# Nanobody mutations at the surface of a type-4 uracil-DNA glycosylase

The target was a bacterial type-4 uracil-DNA glycosylase, a repair enzyme that removes uracil from DNA. Its binding site for the 116-residue nanobody lay on β-strands flanked by loops and part of a helix.

Target sequence: MLETPDRNQLILELKRYLNYLKDMGYDELPLATHLNLNASPPLTSTQTVVTPTSPMAKNPRQKVIKKPASVADSPKGLTGQAGLQAIQKEMGDCTLCKLSKGRKTIVFGSGNPNADLLFIGEGPGADEDEQGLPFVGRAGKKLTEIIEKGMKLSRQDDTYICNIVKCRPPGNRDPEKEEIEACKPFLQKQVQAVRPKVIVALGKPAATTLLGRNVAITKERGNWHEFEGVPLMLTFHPAYLLRAYTLENRQAVMDDMTQVLEALRK

Starting nanobody: QLQLVESGGGLVQAGGSMRLSCAASGTSSIIYMGWHRQAPGKQRELVAKILGRLIDYDDSVKGRFTISRDNTKNTVYLQMNSLKVEDTAVYYCAAQLLGLGKETYWGQGTQVTVSS

Predicted starting complex, target first:
């Protein structure tokens, strides 16, 4: 039985979609893209409208904060699976931010704990929260296609995948700055445990968090950046490809992944 | 404007060693620095690269050449040991800027000649 959407709810959903396109770097929409209603989100878009206007890195005046040797070179010094397991033990039933109140599971990460390629997204959606695994919903299936069909890699054997925040925000809203900052130390430890050769940021919120400044993703994707000495490629979030399914956008993602493949080979 | 200045080329006997330097002026942040070479009648080919902390070598020079970077000087070095006649080429420095890395900046090249 289909629910009849309220007109006000439809207007809110359209506003979120337009803001999402703006955040993805579209300053002016081509008329053809507005006719593609198949690009609407595959999930019910119950997110609050206000969150996308908060820049993650409004003033990325990052003090030269020496990374405490304790995080990367923790007293245990563990890497790979042992390192990831130690981080999970430290997290426990984490309550460091208010996302702990609404989550079903902590979505820590998945894949090869010694992978050369690390994908970092924003946070869990409904399917991820239910299953306890990152990128298992529709956007996750698109990511798997990119990795396995486009890059000819094994998602399980050749990559590690995680998110900026490990807990699903209520109503799939964007995570707040305080939630990101509370969770980010675990992400930093994951990067140091996995020791990837290349990182890929999936979408603007991940890129903004890793670079510590606001990012215009359509202008800055496809360029090399850096996170803690590791080469960082920015690309569109797979969810954006589901919403704006155009040849141009798919080719852009594959061009970015081609650069990643070149960096990982010889 | 970013400029790349190579130095250190010249003539060397087979089995010898040589060190190339490439200094970047213009004070931009650089994410990629690499060495390419072009032998007479051949296409330019990658020899060694640094992308962030990722270091990689062409198979033909692995174990003989070492690329390194001086973070304080925006300078990359190529230490070439156990040189062979087939290493004879013009060696070019290449760089890409942090966050603007789609364009590759090239040096003028330096000749390396390995005599038997």
């Amino acid at each position: 039985m289909l629910e009849t959407p309220d007109r006000n709810q439809l207007i809110l959903e359209l506003k979120r979609y337009l803001n999402y396109l703006k955040d993805m770097g579209y300053d002016e929409l081509p008329l053809a893209t507005h006719l593609n209603l198949n690009a609407s989100p595959p999930l019910t878009s119950t997110q609050t409208v206000v969150t996308p206007t908060s820049p993650m890195a409004k003033n990325p005046r990052q003090k030269v904060i020496k990374k405490p040797a304790s995080v990367a070179d923790s007293p245990k010094g563990l890497t790979g699976q042992a390192g990831l397991q130690a981080i999970q033990k430290e997290m426990g039933d984490c309550t460091l931010c208010k996302l702990s109140k609404g989550r079903k599971t902590i979505v820590f990460g998945s894949g090869n704990p010694n992978a050369d390629l690390l994908f970092i997204g924003e946070g869990p959606g409904a399917d991820e929260d239910e299953q306890g695994l990152p990128f298992v919903g529709r956007a996750g299936k698109k990511l798997t296609e990119i990795i396995e069909k486009g890059m000819k890699l094994s998602r399980q054997d050749d990559t590690y995948i995680c998110n900026i925040v490990k807990c699903r925000p209520p109503g799939n809203r964007d995570p707040e700055k305080e939630e990101i900052e509370a969770c980010k130390p675990f992400l930093q430890k994951q990067v140091q445990a996995v020791r990837p050769k290349v990182i890929v940021a999936l979408g603007k919120p991940a890129a903004t968090t890793l670079l510590g400044r606001n990012v215009a993703i359509t202008k800055e994707r496809g360029n090399w950046h850096e996170f803690e000495g590791v080469p960082l490629m920015l690309t569109f979030h797979p969810a954006y490809l589901l919403r704006a399914y155009t040849l141009e956008n798919r080719q852009a993602v594959m061009d970015d992944m081609t650069q990643v493949l070149e960096a990982l080979r010889k | 404007q970013l400029q790349l200045v190579e130095s250190g080329g010249g003539l060397v006997q087979a089995g010898g060693s040589m060190r190339l330097s490439c200094a970047a002026s213009g004070t931009s942040s650089i994410i990629y620095m690499g060495w390419h070479r072009q032998a007479p009648g051949k296409q330019r080919e990658l020899v060694a690269k640094i992308l962030g902390r990722l270091i990689d070598y062409d198979d033909s020079v692995k174990g003989r050449f070492t690329i390194s970077r001086d973070n304080t000087k925006n300078t990359v070095y190529l230490q070439m040991n156990s040189l062979k006649v087939e290493d004879t080429a013009v060696y070019y420095c290449a760089a890409q800027l942090l966050g603007l890395g789609k364009e590759t900046y090239w040096g003028q090249g330096t000749q390396v000649t390995v005599s038997s």

Numbering is sequential along each chain rather than by an antibody scheme, and all residues numbered above 116 belong to the target. All structures and outcomes were computed, not measured, and real binding may differ.

At the start, I31 in CDR1 rested on target W224 and E226. CDR2 supplied packing through L51, R53 and L54, while K49 hydrogen-bonded to the backbone of target E262. CDR3 ran alongside target R221 to H225. Each design was made from and compared with the baseline, the best design up to that point.

## L54W

L54W in CDR2 was predicted to weaken binding. The leucine had lain against target K197 and A263, whereas the tryptophan variant could not be placed reliably. The indole ring may have been too bulky for that space.

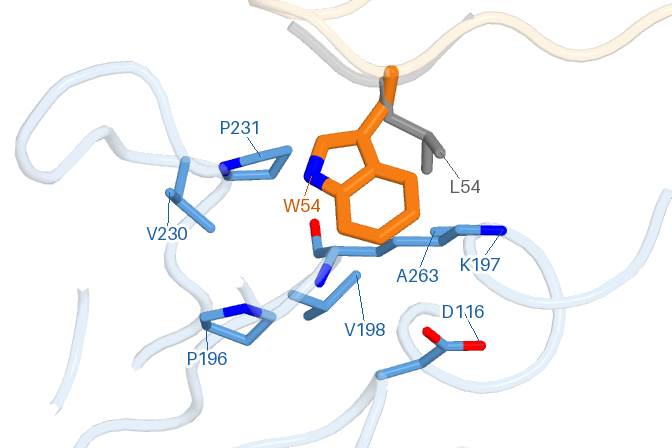
L54W overlaid on the baseline pose near target K197, P231 and A263, with the old side chain gray, the new one orange and target residues blue. Each close-up shows one of several predicted models, with close polar atoms joined by dashes; the description keeps to bonds found in a majority of the models.

## R53L

R53L ranked worse. In CDR2, R53 had packed against target G229 and V230 and shared a main-chain hydrogen bond with G229. Leucine could form the same bond, yet no dependable pose emerged, suggesting that the arginine side chain also mattered.

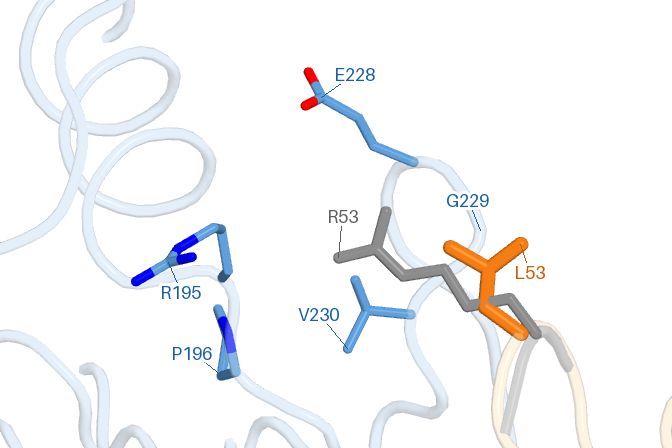
R53L overlaid on the baseline pose beside target E228, G229 and V230.

## G52P

Predicted affinity was lower with G52P. The CDR2 glycine had only grazed target G229 and P231, and the variant's placement was uncertain. Proline restricts the backbone and may have distorted the loop between L51 and R53.

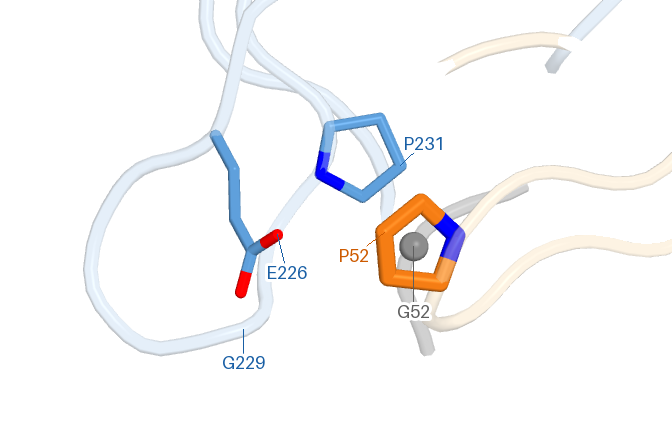
G52P near target E226, G229 and P231.

## Q96K

Q96K in CDR3 gave a predicted gain and was carried forward. Like glutamine, lysine only brushed target W224, though it also skimmed Q259. Elsewhere, binder D56 gained packing against target R265, and binder K102 against G222, so the benefit may have been indirect.

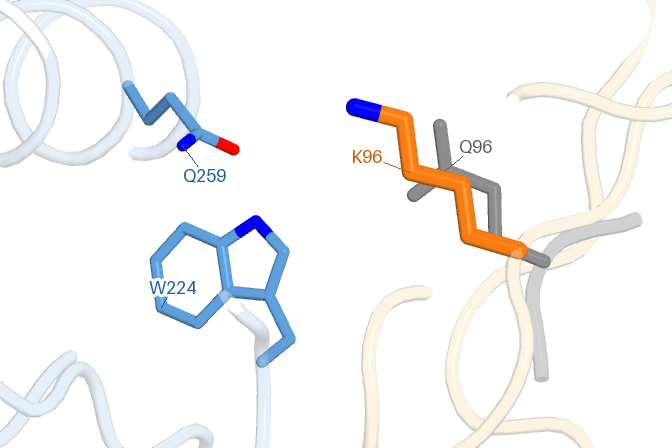
Q96K with target W224 and Q259.

## L51M

L51M produced a large predicted loss. L51 had sat on target W224 and P231, a hydrophobic patch, and no convincing complex was obtained with methionine. Its longer, more flexible chain may have matched the two rings less well.

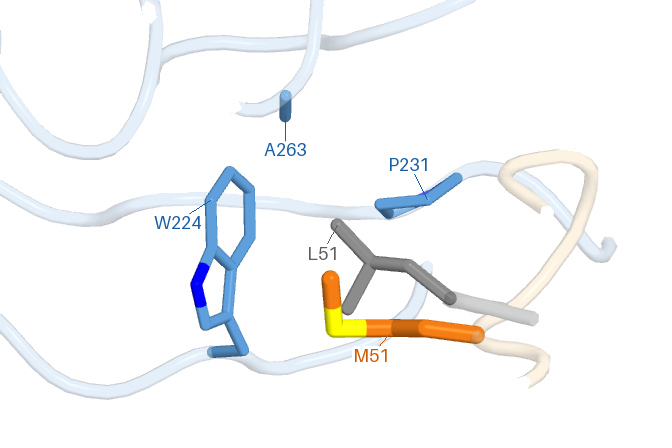
L51M beside target W224, P231 and A263.

## D56I

D56I ranked far worse. This CDR2 aspartate had packed against target R265 and formed a salt bridge with it. The variant had no reliable pose, plausibly because isoleucine cannot pair with a positive charge.

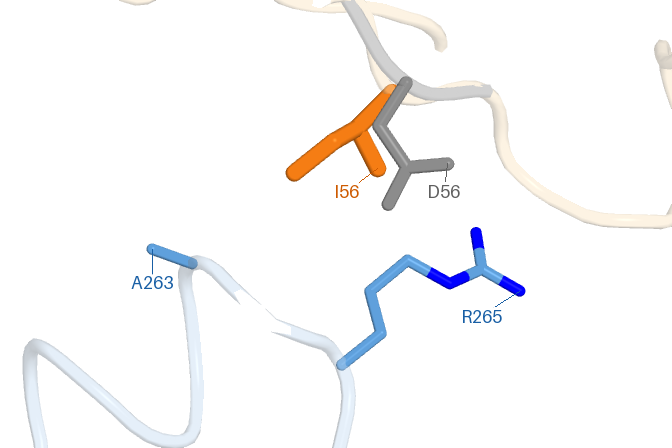
D56I overlaid on the baseline pose near target A263 and R265.

## R53Y and L100Y

Together, R53Y and L100Y were far inferior by the score. R53 had engaged target G229 and V230, while L100 in CDR3 had scarcely reached N223. The variant's binding mode was unresolved. The R53L result cast suspicion on losing arginine, but neither mutation was isolated here.

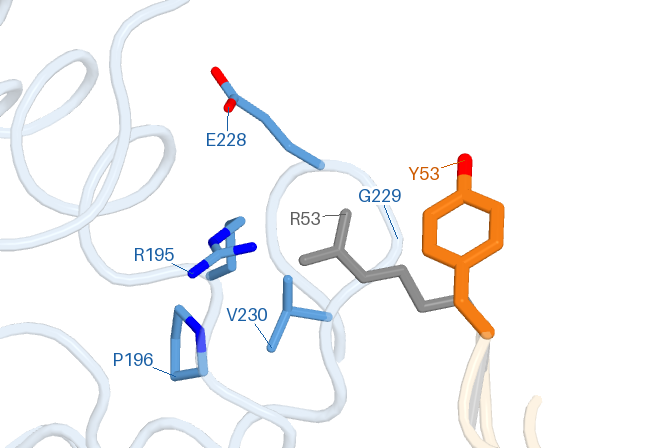
R53Y overlaid on the baseline pose beside target E228, G229 and V230.

## L51V

L51V was predicted to weaken binding greatly. No trustworthy pose remained, and the shorter valine may have failed to span target W224 and P231 as leucine had. Taken with L51M, this suggested that hydrophobicity alone was insufficient.

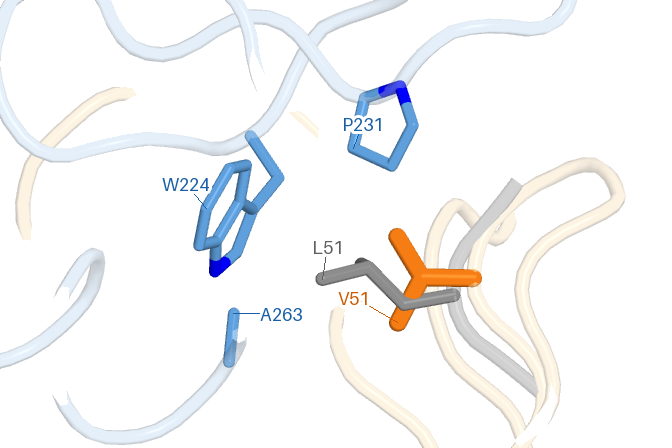
L51V overlaid on the baseline pose at target W224, P231 and A263.

## K102L

Predicted affinity was much lower with K102L. The CDR3 lysine had packed against target G222 and hydrogen-bonded through its backbone to N223, despite lying near the positively charged R221. Leucine removed that possible repulsion but left the pose uncertain, implying that lysine contributed more than it cost.

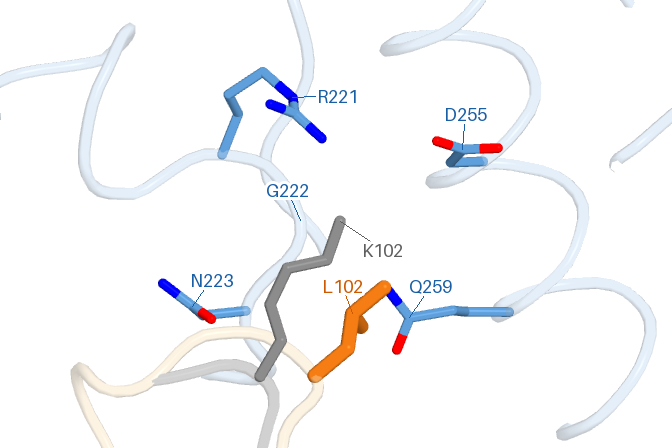
K102L overlaid on the baseline pose near target R221, G222 and N223.

## G52M

G52M ranked about the same and was not kept. Where glycine had made only glancing contact, methionine packed against target E226, G229, V230 and P231. The pose shifted, costing R53 its bond and packing with G229 and moving I31 from E226 to H225, while G99 gained a backbone hydrogen bond to N223. These changes apparently offset one another.

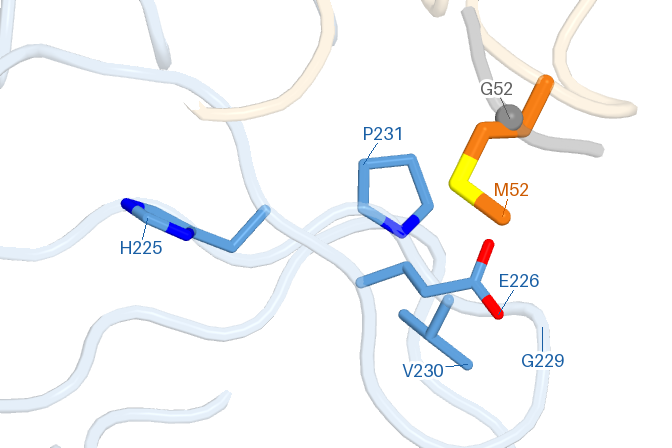
G52M among target E226, G229, V230 and P231.

## G52T

A large predicted loss followed G52T. Glycine had sat lightly against target E226, G229 and P231, but the threonine variant could not be positioned with confidence. Since the larger methionine was tolerated, branching or polarity near the backbone was a likelier cause than size.

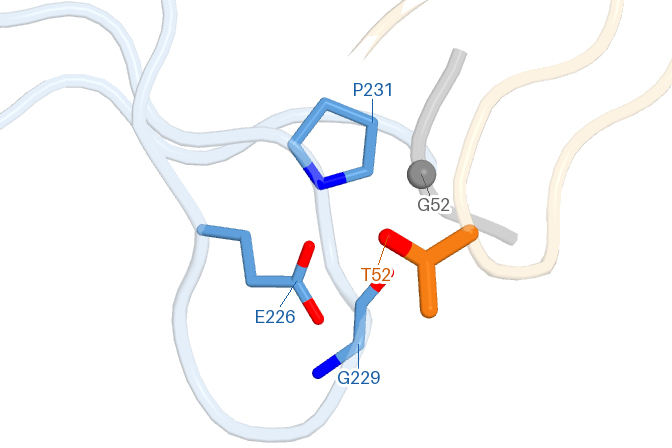
G52T overlaid on the baseline pose near target E226, G229 and P231.

## G101S

G101S was predicted to strengthen binding and joined Q96K in the baseline. Both glycine and serine made only marginal contact with target N223, but binder G99 gained a backbone hydrogen bond to that residue. Serine, being less flexible, may have steadied CDR3 against the strand.

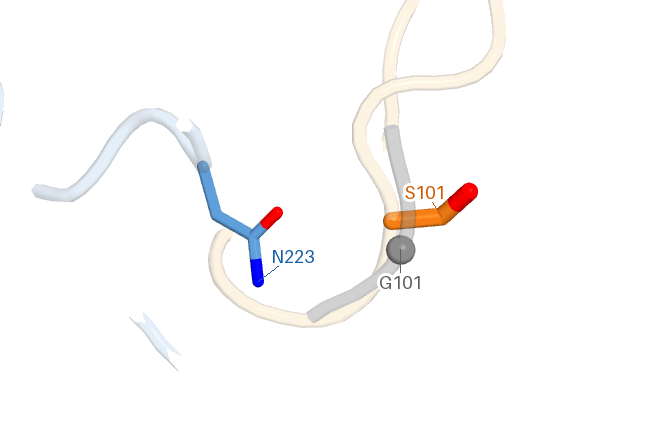
G101S next to target N223.

## L54Y

L54Y ranked far worse. Leucine had rested against target K197, and tyrosine yielded no credible pose. Together with L54W, this suggested that large aromatic side chains fitted poorly here.

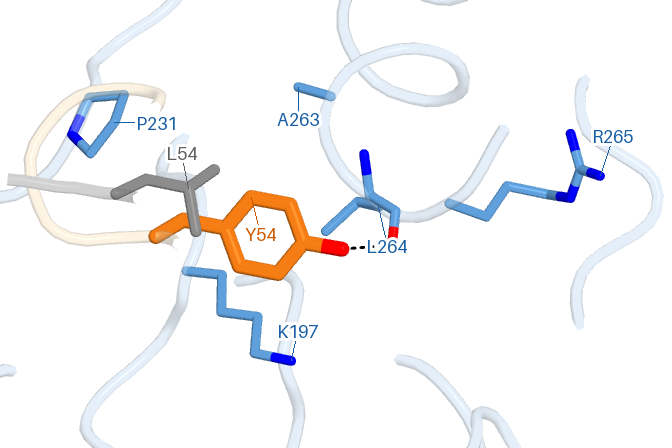
L54Y near target K197, P231 and A263.

## G52A and L100Y

The combination of G52A and L100Y was superior by the score and became the baseline. A52 packed against target P231, whereas glycine had only skirted E226 and G229. Y100, like leucine, hardly met N223.

Binder L54 gained packing on A263, and S101 formed hydrogen bonds with N223 and the W224 backbone, although G99 lost its bond to N223. Binder K62 no longer lay near the like charge of target R265. The direct contacts pointed toward alanine, but neither mutation was tested alone.

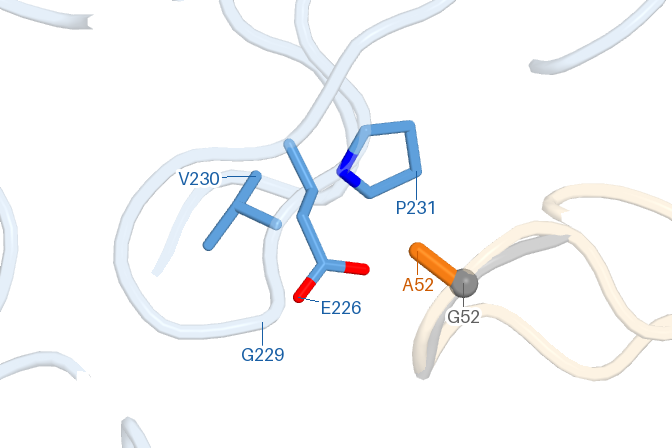
G52A with target E226, G229, V230 and P231.

## D58E

D58E left predicted affinity essentially unchanged and was not retained. Neither acidic side chain at this CDR2 position contacted the target consistently. The pose shifted and returned binder K62 to the vicinity of target R265, without an evident penalty.

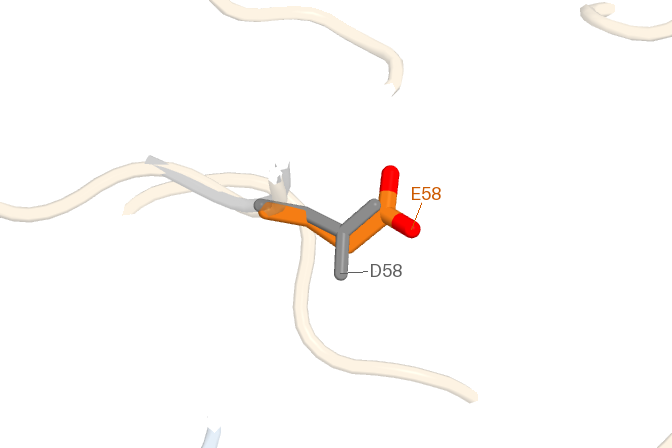
D58E with the baseline binder overlaid on the new pose and no target residue close enough to draw.

## K102L in the updated baseline

K102L again brought a large predicted loss. In this baseline, lysine had added a hydrogen bond to the backbone of target R221 and packing against N223 to its earlier contacts. The leucine variant lacked a reliable pose, and both results were consistent with a need for a long side chain with a polar tip.

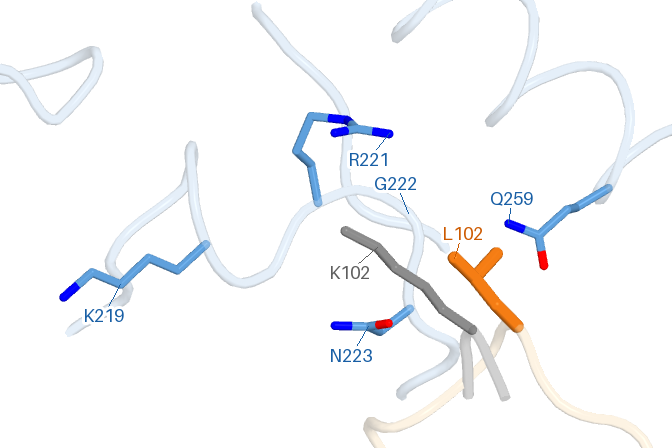
K102L beside target R221, G222 and N223.

## L51F and S101T

L51F with S101T ranked far worse. F51 still covered target W224 and P231 and also reached A263. T101 kept serine's packing and hydrogen bond with W224 but lost the bond to N223. As the pose shifted, I31 gained H225 and A52 gained V230, while L54 left A263 and K102 lost its bond to R221. The larger ring may have displaced the binder, although the two mutations' effects could not be separated.

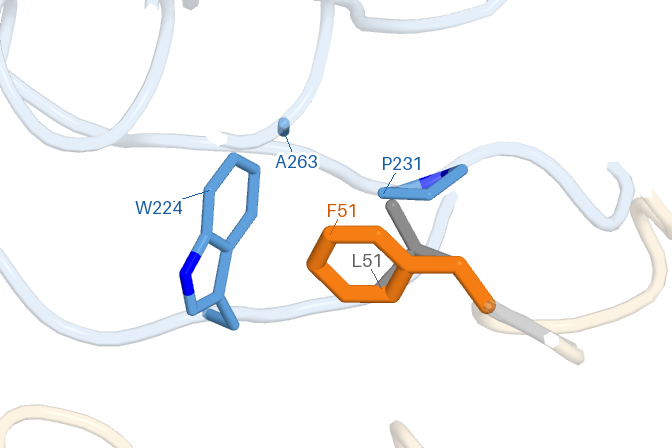
L51F at target W224, P231 and A263, with the baseline binder overlaid on the new pose.

## The final design and the target's preferences

The best design carried G52A, Q96K, L100Y and G101S. It ranked far better than the start, and its interface was predicted with confidence.

Final nanobody: QLQLVESGGGLVQAGGSMRLSCAASGTSSIIYMGWHRQAPGKQRELVAKILARLIDYDDSVKGRFTISRDNTKNTVYLQMNSLKVEDTAVYYCAAKLLGYSKETYWGQGTQVTVSS

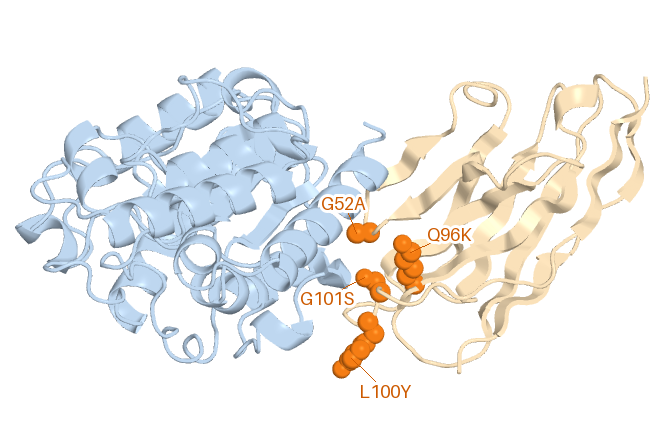
The final complex, with the target pale blue, the binder pale orange and side chains that differ from the start as orange spheres.

In CDR2, the predictions favored leucine at binder position 51 against target W224 and P231, and at 54 against K197, P231 and A263. They also favored arginine at 53 beside G229 and aspartate at 56 opposite R265. Alanine at 52, which touched P231, was favored in combination with tyrosine at 100.

In CDR3, the predictions favored serine at 101 and lysine at 102, hydrogen-bonding along target R221 to W224, and lysine at 96 despite its minimal contact. Binder I31, K49, L98 and G99 also supported the interface but were not varied.

The predictions argued against reshaping L51, placing aromatics at 54, using proline or threonine at 52, or exchanging the charged residues at 53, 56 and 102 for hydrophobic ones.